# Changes to a nanobody designed against a DUF3303 domain-containing protein

The target was a DUF3303 domain-containing protein from a Flavobacteriaceae bacterium.

Target sequence: MESVKMIWDFYGPNAEAIAKHHEKHVGEFAISECLETVTTGTSKIVDGHYMAFMIVPNEQVMHLREILKPHRGQRYFPEN

Starting nanobody, numbered sequentially along the chain: QVQLVESGGGLVQPGGSLRLSCVASGFTKDVRGANWFRQAPGKEREFVAGVLGIDNYPYYADSVKGRFTVSRDDAKNTVYLQMNSLKPEDTGVYYCKRGYRGRRSFLWGQGTQVTVSS

This is the structural model for those sequences.
Amino acid sequence: MESVKMIWDFYGPNAEAIAKHHEKHVGEFAISECLETVTTGTSKIVDGHYMAFMIVPNEQVMHLREILKPHRGQRYFPEN
Amino acid sequence: QVQLVESGGGLVQPGGSLRLSCVASGFTKDVRGANWFRQAPGKEREFVAGVLGIDNYPYYADSVKGRFTVSRDDAKNTVYLQMNSLKPEDTGVYYCKRGYRGRRSFLWGQGTQVTVSS
């Protein structure tokens, strides 16, 4: 099944904290909306640049993008 | 406390229809999205259909697309699953699952049996 990683980028000295707060927000959205096939997290890109992400099935990404307004998206290939 | 009760299951011939209901009771203000799952004997519980609470957007497993319709009636705190063109493969216990706002837990009903047989 094909998935997309929706990404929000955060910059600056508070980037990590802001990314973690955003990850919590989208994670709570996923649970409250029963989006069980969804994974959320954060990653450090470099000092001063963090991202929050939400991995969703391809079928749902067009609709979820309108709701959650990610900055960018990537195809996601799970490790098997 | 919130409780979920499924109903509307039964015995039906292939090609027939059933409409399942999932009624939420108790402190239902925080109940948002909904999923239907099913489980055949000896198999894992599988996703069937879901509906978002924010805008009632429906989504489906590939195996039921075009045959099943999920919907919500917020005034009755009820989620429906309209099942058309039923096949023997649709046989199983159907469970309602709801998201509960502000918690990291889900609510499950006890299930309703659907049997599709000649």

All structures and outcomes here were computed rather than measured, and real binding may differ.

## L52I and R103I

The first mutant combined L52I in CDR2 with R103I in CDR3, and predicted binding was greatly diminished. In the starting design, its parent, L52 rested against target E33, while R103 only grazed target I31. The mutant could not be placed reliably on the target. Isoleucine branches closer to the backbone than leucine and may have fitted poorly at 52, but this pair did not separate the two changes.

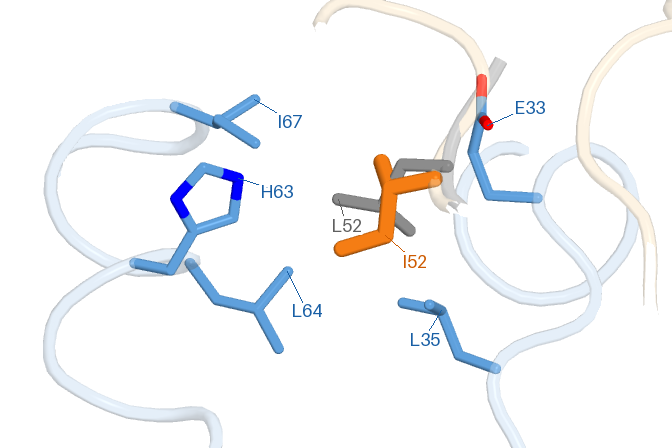
L52I with target E33, L35, H63, L64 and I67, showing the old side chain in gray, the new one in orange and target residues in blue. Each close-up shows one of several predicted models, with close polar atoms joined by dashes; the discussion ignores those that don't recur across predictions.

## G33N and R98G

The binder bearing G33N and R98G was predicted to engage the target far less tightly than the parent. G33 in CDR1 had made a backbone-to-backbone hydrogen bond with target S32, and R98 in CDR3 had brushed target C34. No dependable binding mode remained. So close a backbone approach may leave little room for asparagine, although glycine at 98 could also have loosened CDR3.

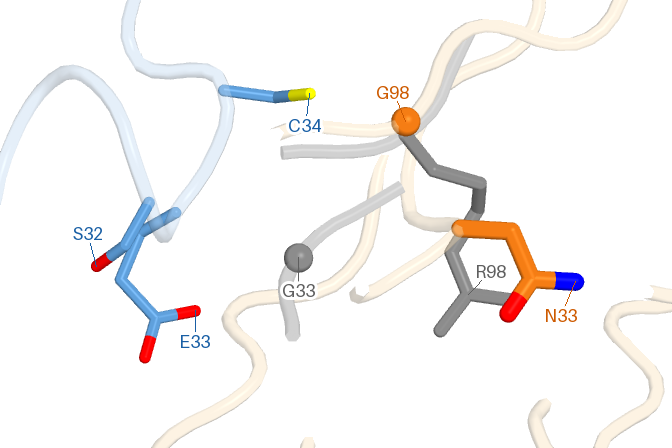
G33N and R98G laid onto the parent's pose, with target S32, E33 and C34.

## G99D

The G99D mutant's affinity was estimated to be far lower than the parent's. G99 in CDR3 had lain just within reach of target I31, S32 and C34, where a helix gives way to a loop. The mutant had no convincing placement, so I can only infer that this spot lacked room for a side chain or needed glycine's backbone freedom.

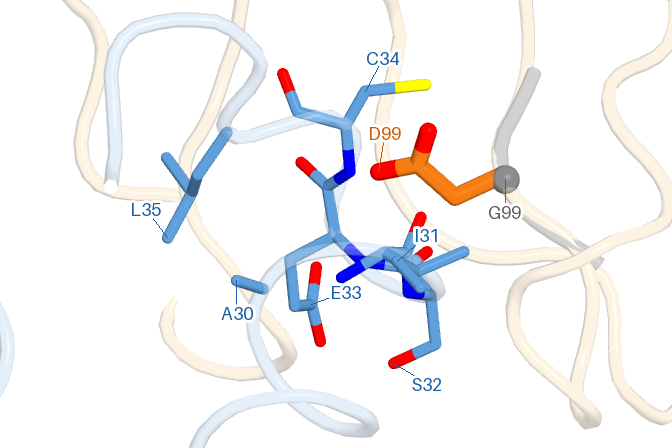
G99D laid onto the parent's pose, with target A30 through L35.

## K97I

With K97I in the binder, predicted affinity fell. K97 in CDR3 had formed a salt bridge with E36 in the target's loop. Isoleucine offers no charge to that carboxylate, which probably explained the loss, though the mutant's position on the target was uncertain.

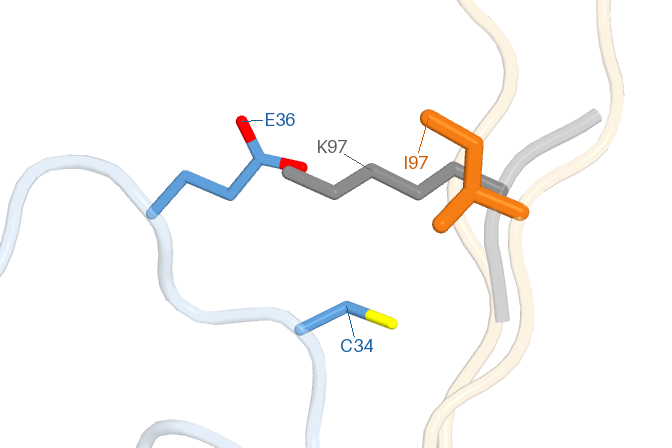
K97I with target C34 and E36.

## S105R

With S105R, the parent was roughly matched as a predicted binder, and the change was not kept. Serine and arginine alike made only glancing contact with target I31, suggesting that this CDR3 position was too peripheral for added length and charge to matter.

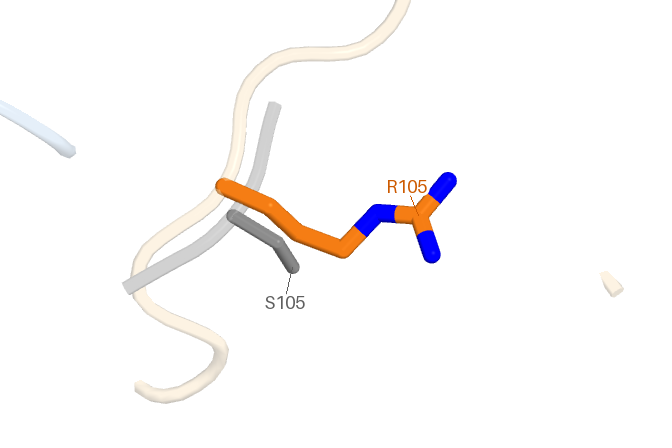
S105R, with no target residue close enough to be drawn.

## Y59P and G99D

Y59P with G99D was predicted to be strongly affinity-reducing. Y59 in CDR2 had leaned on target Q60, and G99 had skimmed target I31, S32 and C34; the mutant's contacts could not be assigned. Proline removes both the aromatic ring and a backbone amide hydrogen, but G99D had already been very damaging alone, so the cost of Y59P remained unknown.

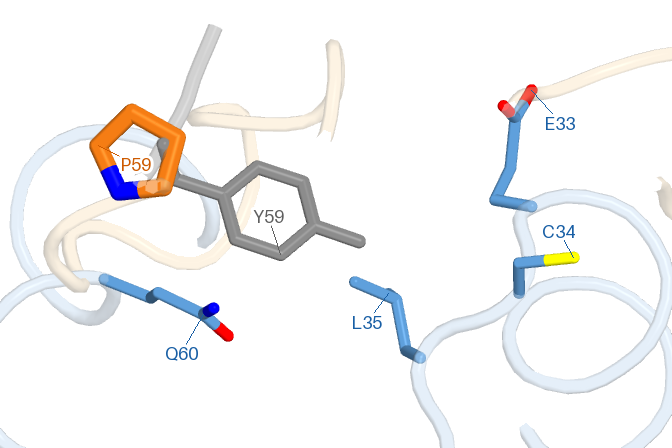
Y59P laid onto the parent's pose, with target E33, C34, L35 and Q60.

## R104V

Next came R104V, and modelled binding was diminished. R104 in CDR3 had lain against target I31, which valine scarcely reached, and binder N35 also lost its packing against target C34. Arginine's long aliphatic stem apparently covered I31 better than a short hydrophobic side chain could.

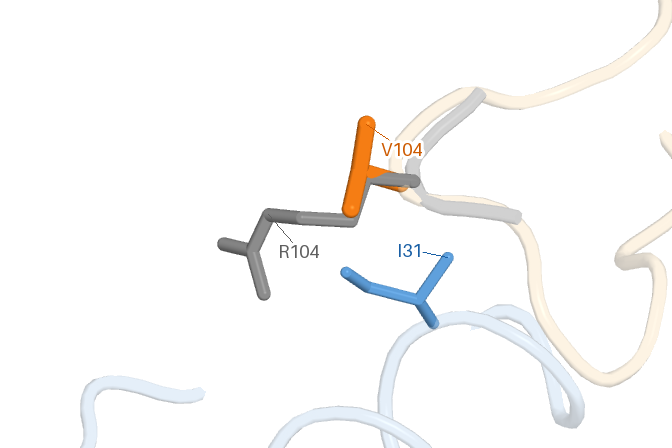
R104V with target I31.

## L52Y

The binder bearing L52Y was expected to hold the target far less tightly than the parent. Leucine had sat against target E33, whereas tyrosine gave no trustworthy complex. The larger ring may have been hard to accommodate within this parent's loops, but there were no reliable contacts to show why.

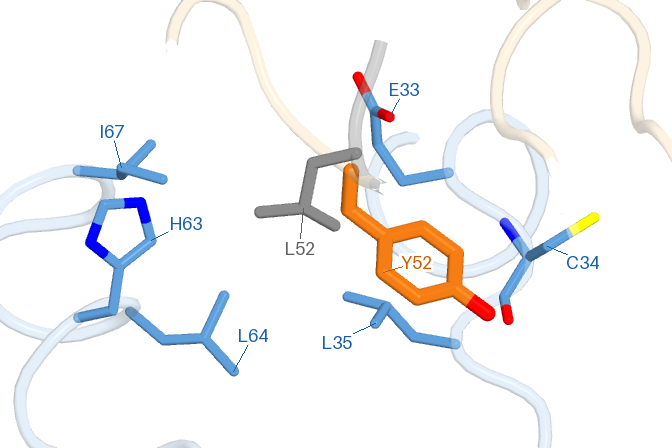
L52Y laid onto the parent's pose, with target E33, C34, L35, H63, L64 and I67.

## K97Y

The K97Y mutant's affinity was estimated to be lower than the parent's. Its binding geometry was unresolved, but tyrosine, despite its hydroxyl, cannot replace lysine's salt bridge to target E36. Two differently shaped neutral residues had now fared worse here, pointing to a need for the charge.

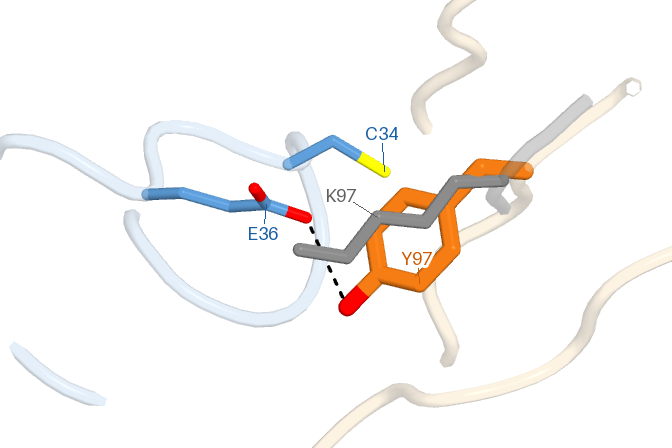
K97Y with target C34 and E36.

## R32W

When R32W went into the binder, computed affinity fell sharply. R32 in CDR1 had nestled against target S32, and the mutant found no well-defined position. A rigid indole may suit this polar stretch of helix less well than a flexible cation, particularly with the target's acidic E33 next door.

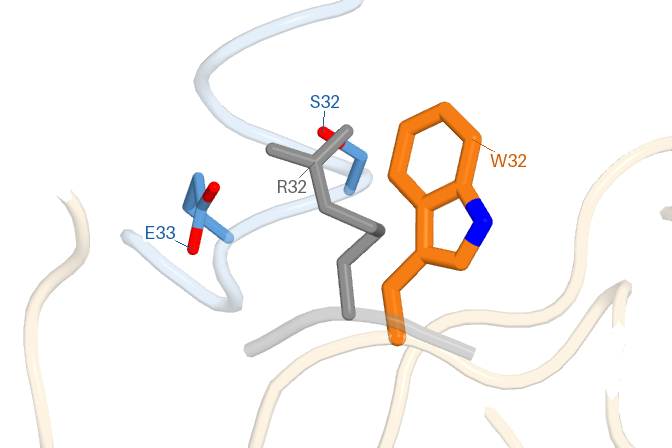
R32W laid onto the parent's pose, with target S32 and E33.

## R32Q and G33N

Against R32Q with G33N, the parent remained by far the better predicted binder. Both original residues had met target S32, R32 through packing and G33 through its backbone hydrogen bond, and the mutant gave no credible arrangement. Both mutants containing G33N had done badly, which cast suspicion on it, though neither isolated it.

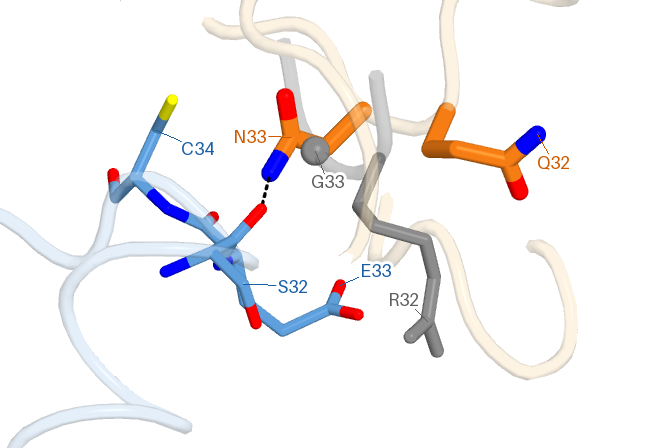
G33N and R32Q with target S32, E33 and C34.

## G53A

G53A was predicted to be affinity-enhancing, and this mutant became the parent. Residue 53 in CDR2 made a backbone hydrogen bond to target E33 both before and after, so the contacts did not explain the gain. Alanine restricts the backbone more than glycine and may have steadied the loop in a shape that presented that bond.

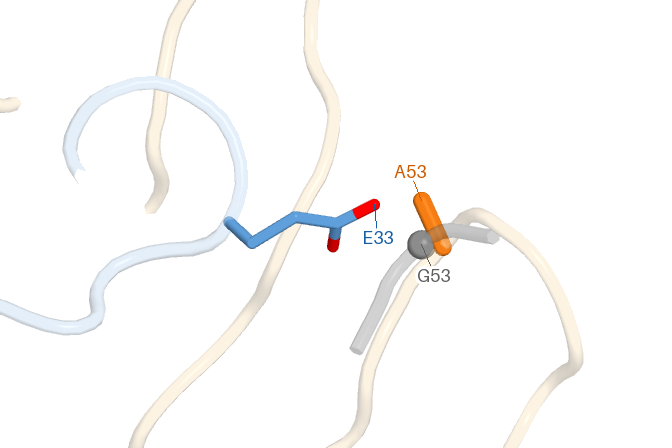
G53A with target E33.

## G99L

G99L was examined on the A53 parent, and predicted binding was greatly diminished. Glycine's light contact with target I31, S32 and C34 gave way to an undetermined binding mode. An acidic and a hydrophobic replacement had now both been costly, implicating space or backbone shape more than charge.

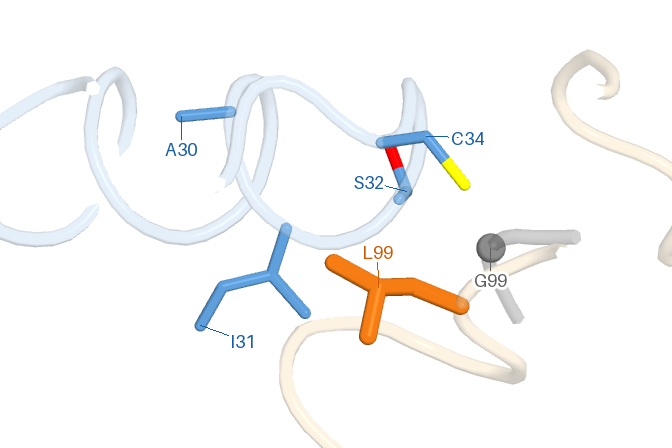
G99L laid onto the parent's pose, with target A30, I31, S32 and C34.

## L52Y and Y100K

The binder bearing L52Y and Y100K was predicted to engage the target more tightly than the parent, and both changes were carried forward with G53A. Where L52 had rested on target E33, Y52 also reached target L35, H63, L64 and I67 and hydrogen-bonded to target Q60. Its ring thus bridged two helical segments across a largely hydrophobic patch, with a polar partner available for its hydroxyl. In CDR3, K100 only brushed target I31 and S32, as Y100 had.

The new contacts made Y52 a tempting explanation, yet L52Y alone had been very damaging in the starting design. Its fit presumably depended on A53, K100 or both, and the gain could not be assigned to one change.

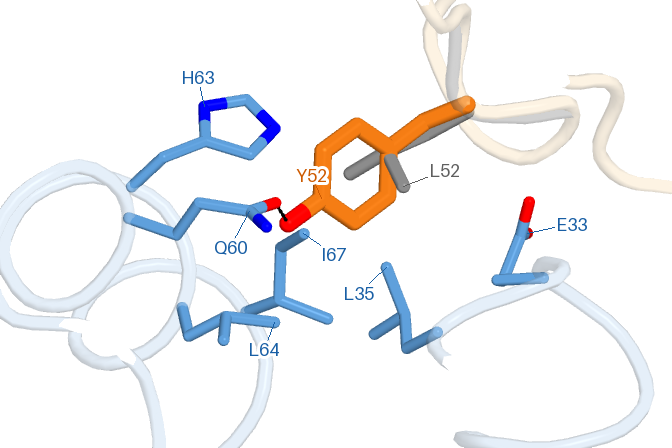
L52Y with target E33, L35, Q60, H63, L64 and I67.

## Y57E and F106M

With Y57E and F106M, affinity was estimated to be lower than the new parent's. E57 in CDR2 still lay against target H63. M106 in CDR3 kept phenylalanine's contacts with target I31, C34 and E36 and added target L35. Elsewhere, however, binder R32 lost the salt bridge it made to target E33 in the parent. That loss, or poorer packing without the aromatic rings, may have outweighed the added contact; neither change was isolated.

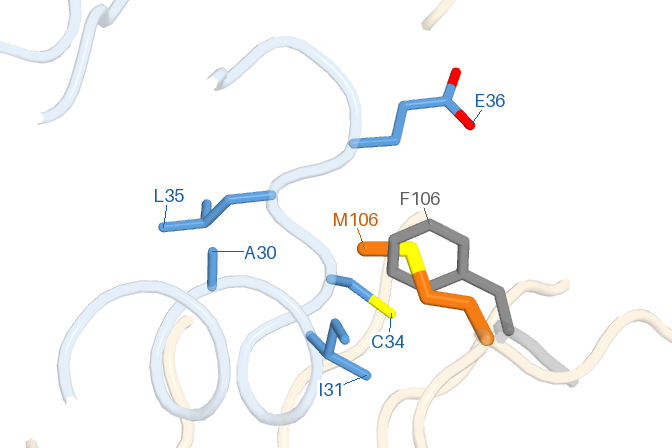
F106M with target A30, I31, C34, L35 and E36.

## R103I

When R103I went in alone, predicted affinity held about level, and the parent was retained. Isoleucine, like arginine, hardly met target I31. This suggested that L52I had caused the first mutant's loss, although the parent had changed since then.

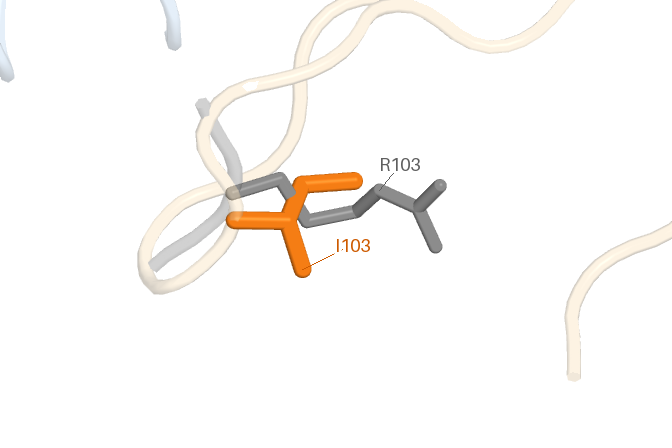
R103I, with no target residue near enough to be drawn.

## F106P

F106P left the parent as much the better predicted binder. F106 had spread across target I31, C34 and E36, and the mutant could not be positioned with any certainty. Proline lacks the reach of phenylalanine or methionine and may also have distorted the backbone at the end of CDR3.

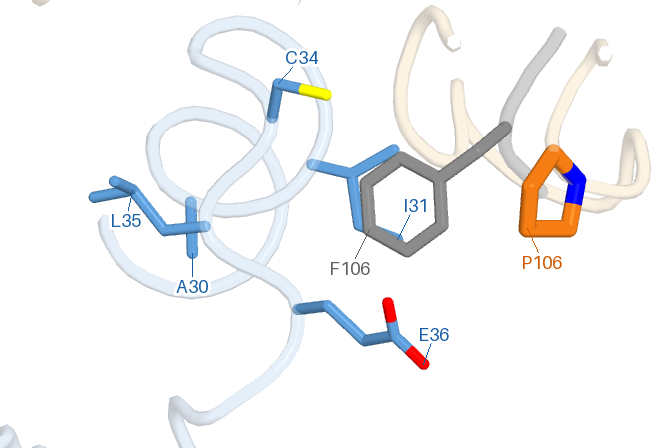
F106P laid onto the parent's pose, with target A30, I31, C34, L35 and E36.

## Y52K

Y52K was computed to be strongly affinity-reducing. Lysine kept contact with target L35 and H63 but gave up target E33, L64 and I67 and the hydrogen bond to target Q60. Binder Y59 also came off Q60. Binder N35 and Y59 gained hydrogen bonds to the backbone of target C34, and binder F37 met target E36, without making up the difference. A slender, charged side chain was probably a poor match for the hydrophobic patch.

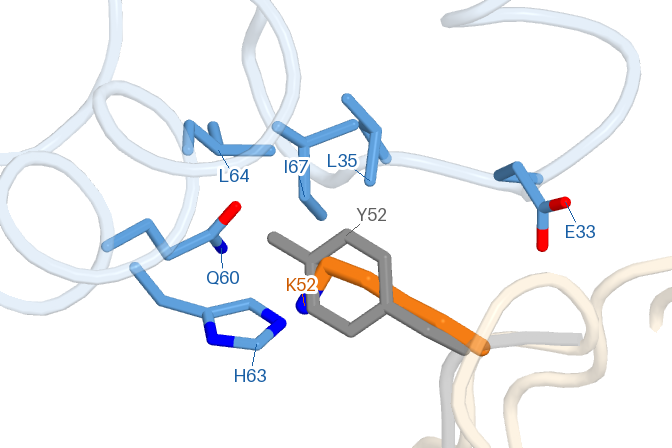
Y52K with target E33, L35, Q60, H63, L64 and I67.

## K97A

Here the change was K97A, and predicted binding was greatly diminished. K97 had lain along target C34 and paired with target E36; alanine lost the salt bridge and only grazed C34. A hydrogen bond from binder N35 to the C34 backbone and contact between binder F37 and E36 did not compensate. Lysine's charge, and perhaps its length, seemed to matter.

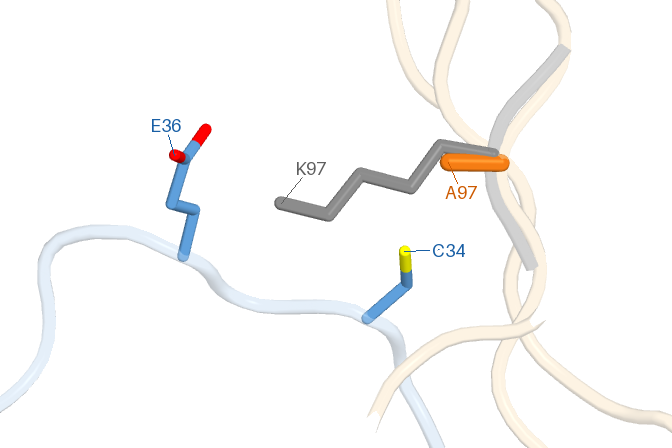
K97A with target C34 and E36.

## The design carrying L52Y, G53A and Y100K

The best design overall carried L52Y, G53A and Y100K. It was predicted to bind far better than the starting nanobody, with moderate confidence in the modelled interface.

Final sequence: QVQLVESGGGLVQPGGSLRLSCVASGFTKDVRGANWFRQAPGKEREFVAGVYAIDNYPYYADSVKGRFTVSRDDAKNTVYLQMNSLKPEDTGVYYCKRGKRGRRSFLWGQGTQVTVSS

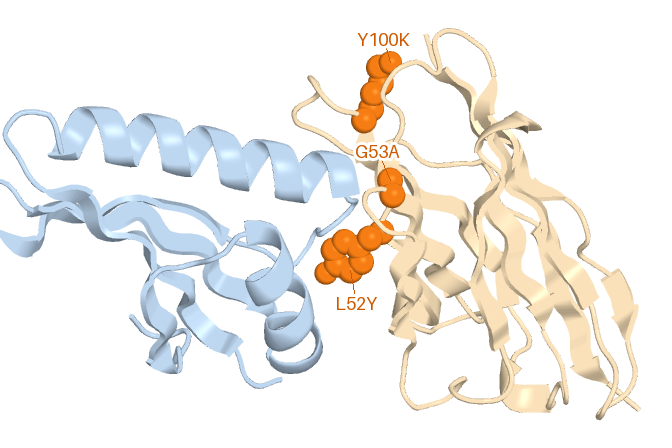
The whole final complex, with the target pale blue, the binder pale orange and side chains that differ from the start as orange spheres.

The predictions favored a binder that hugged target I31 through E36 while reaching the helix bearing target Q60, H63, L64 and I67. In CDR2, that meant tyrosine at 52 to span the two surfaces, though only in the company of A53 and K100. The backbones of binder A53 and I54 held target E33, binder D55 and Y57 met target H63, and binder Y59 rested on target Q60.

In CDR1, they favored a long cation at 32 for target E33 and probably glycine at 33 for the backbone bond to target S32. In CDR3, they favored lysine at 97 for target E36, glycine at 99, arginine over valine at 104, and a large hydrophobic residue such as phenylalanine at 106. Binder positions 103 and 105 tolerated the changes tried. The predictions argued against neutral residues at 97, side chains at 99, tryptophan at 32, proline at 106, and lysine or probably isoleucine at 52.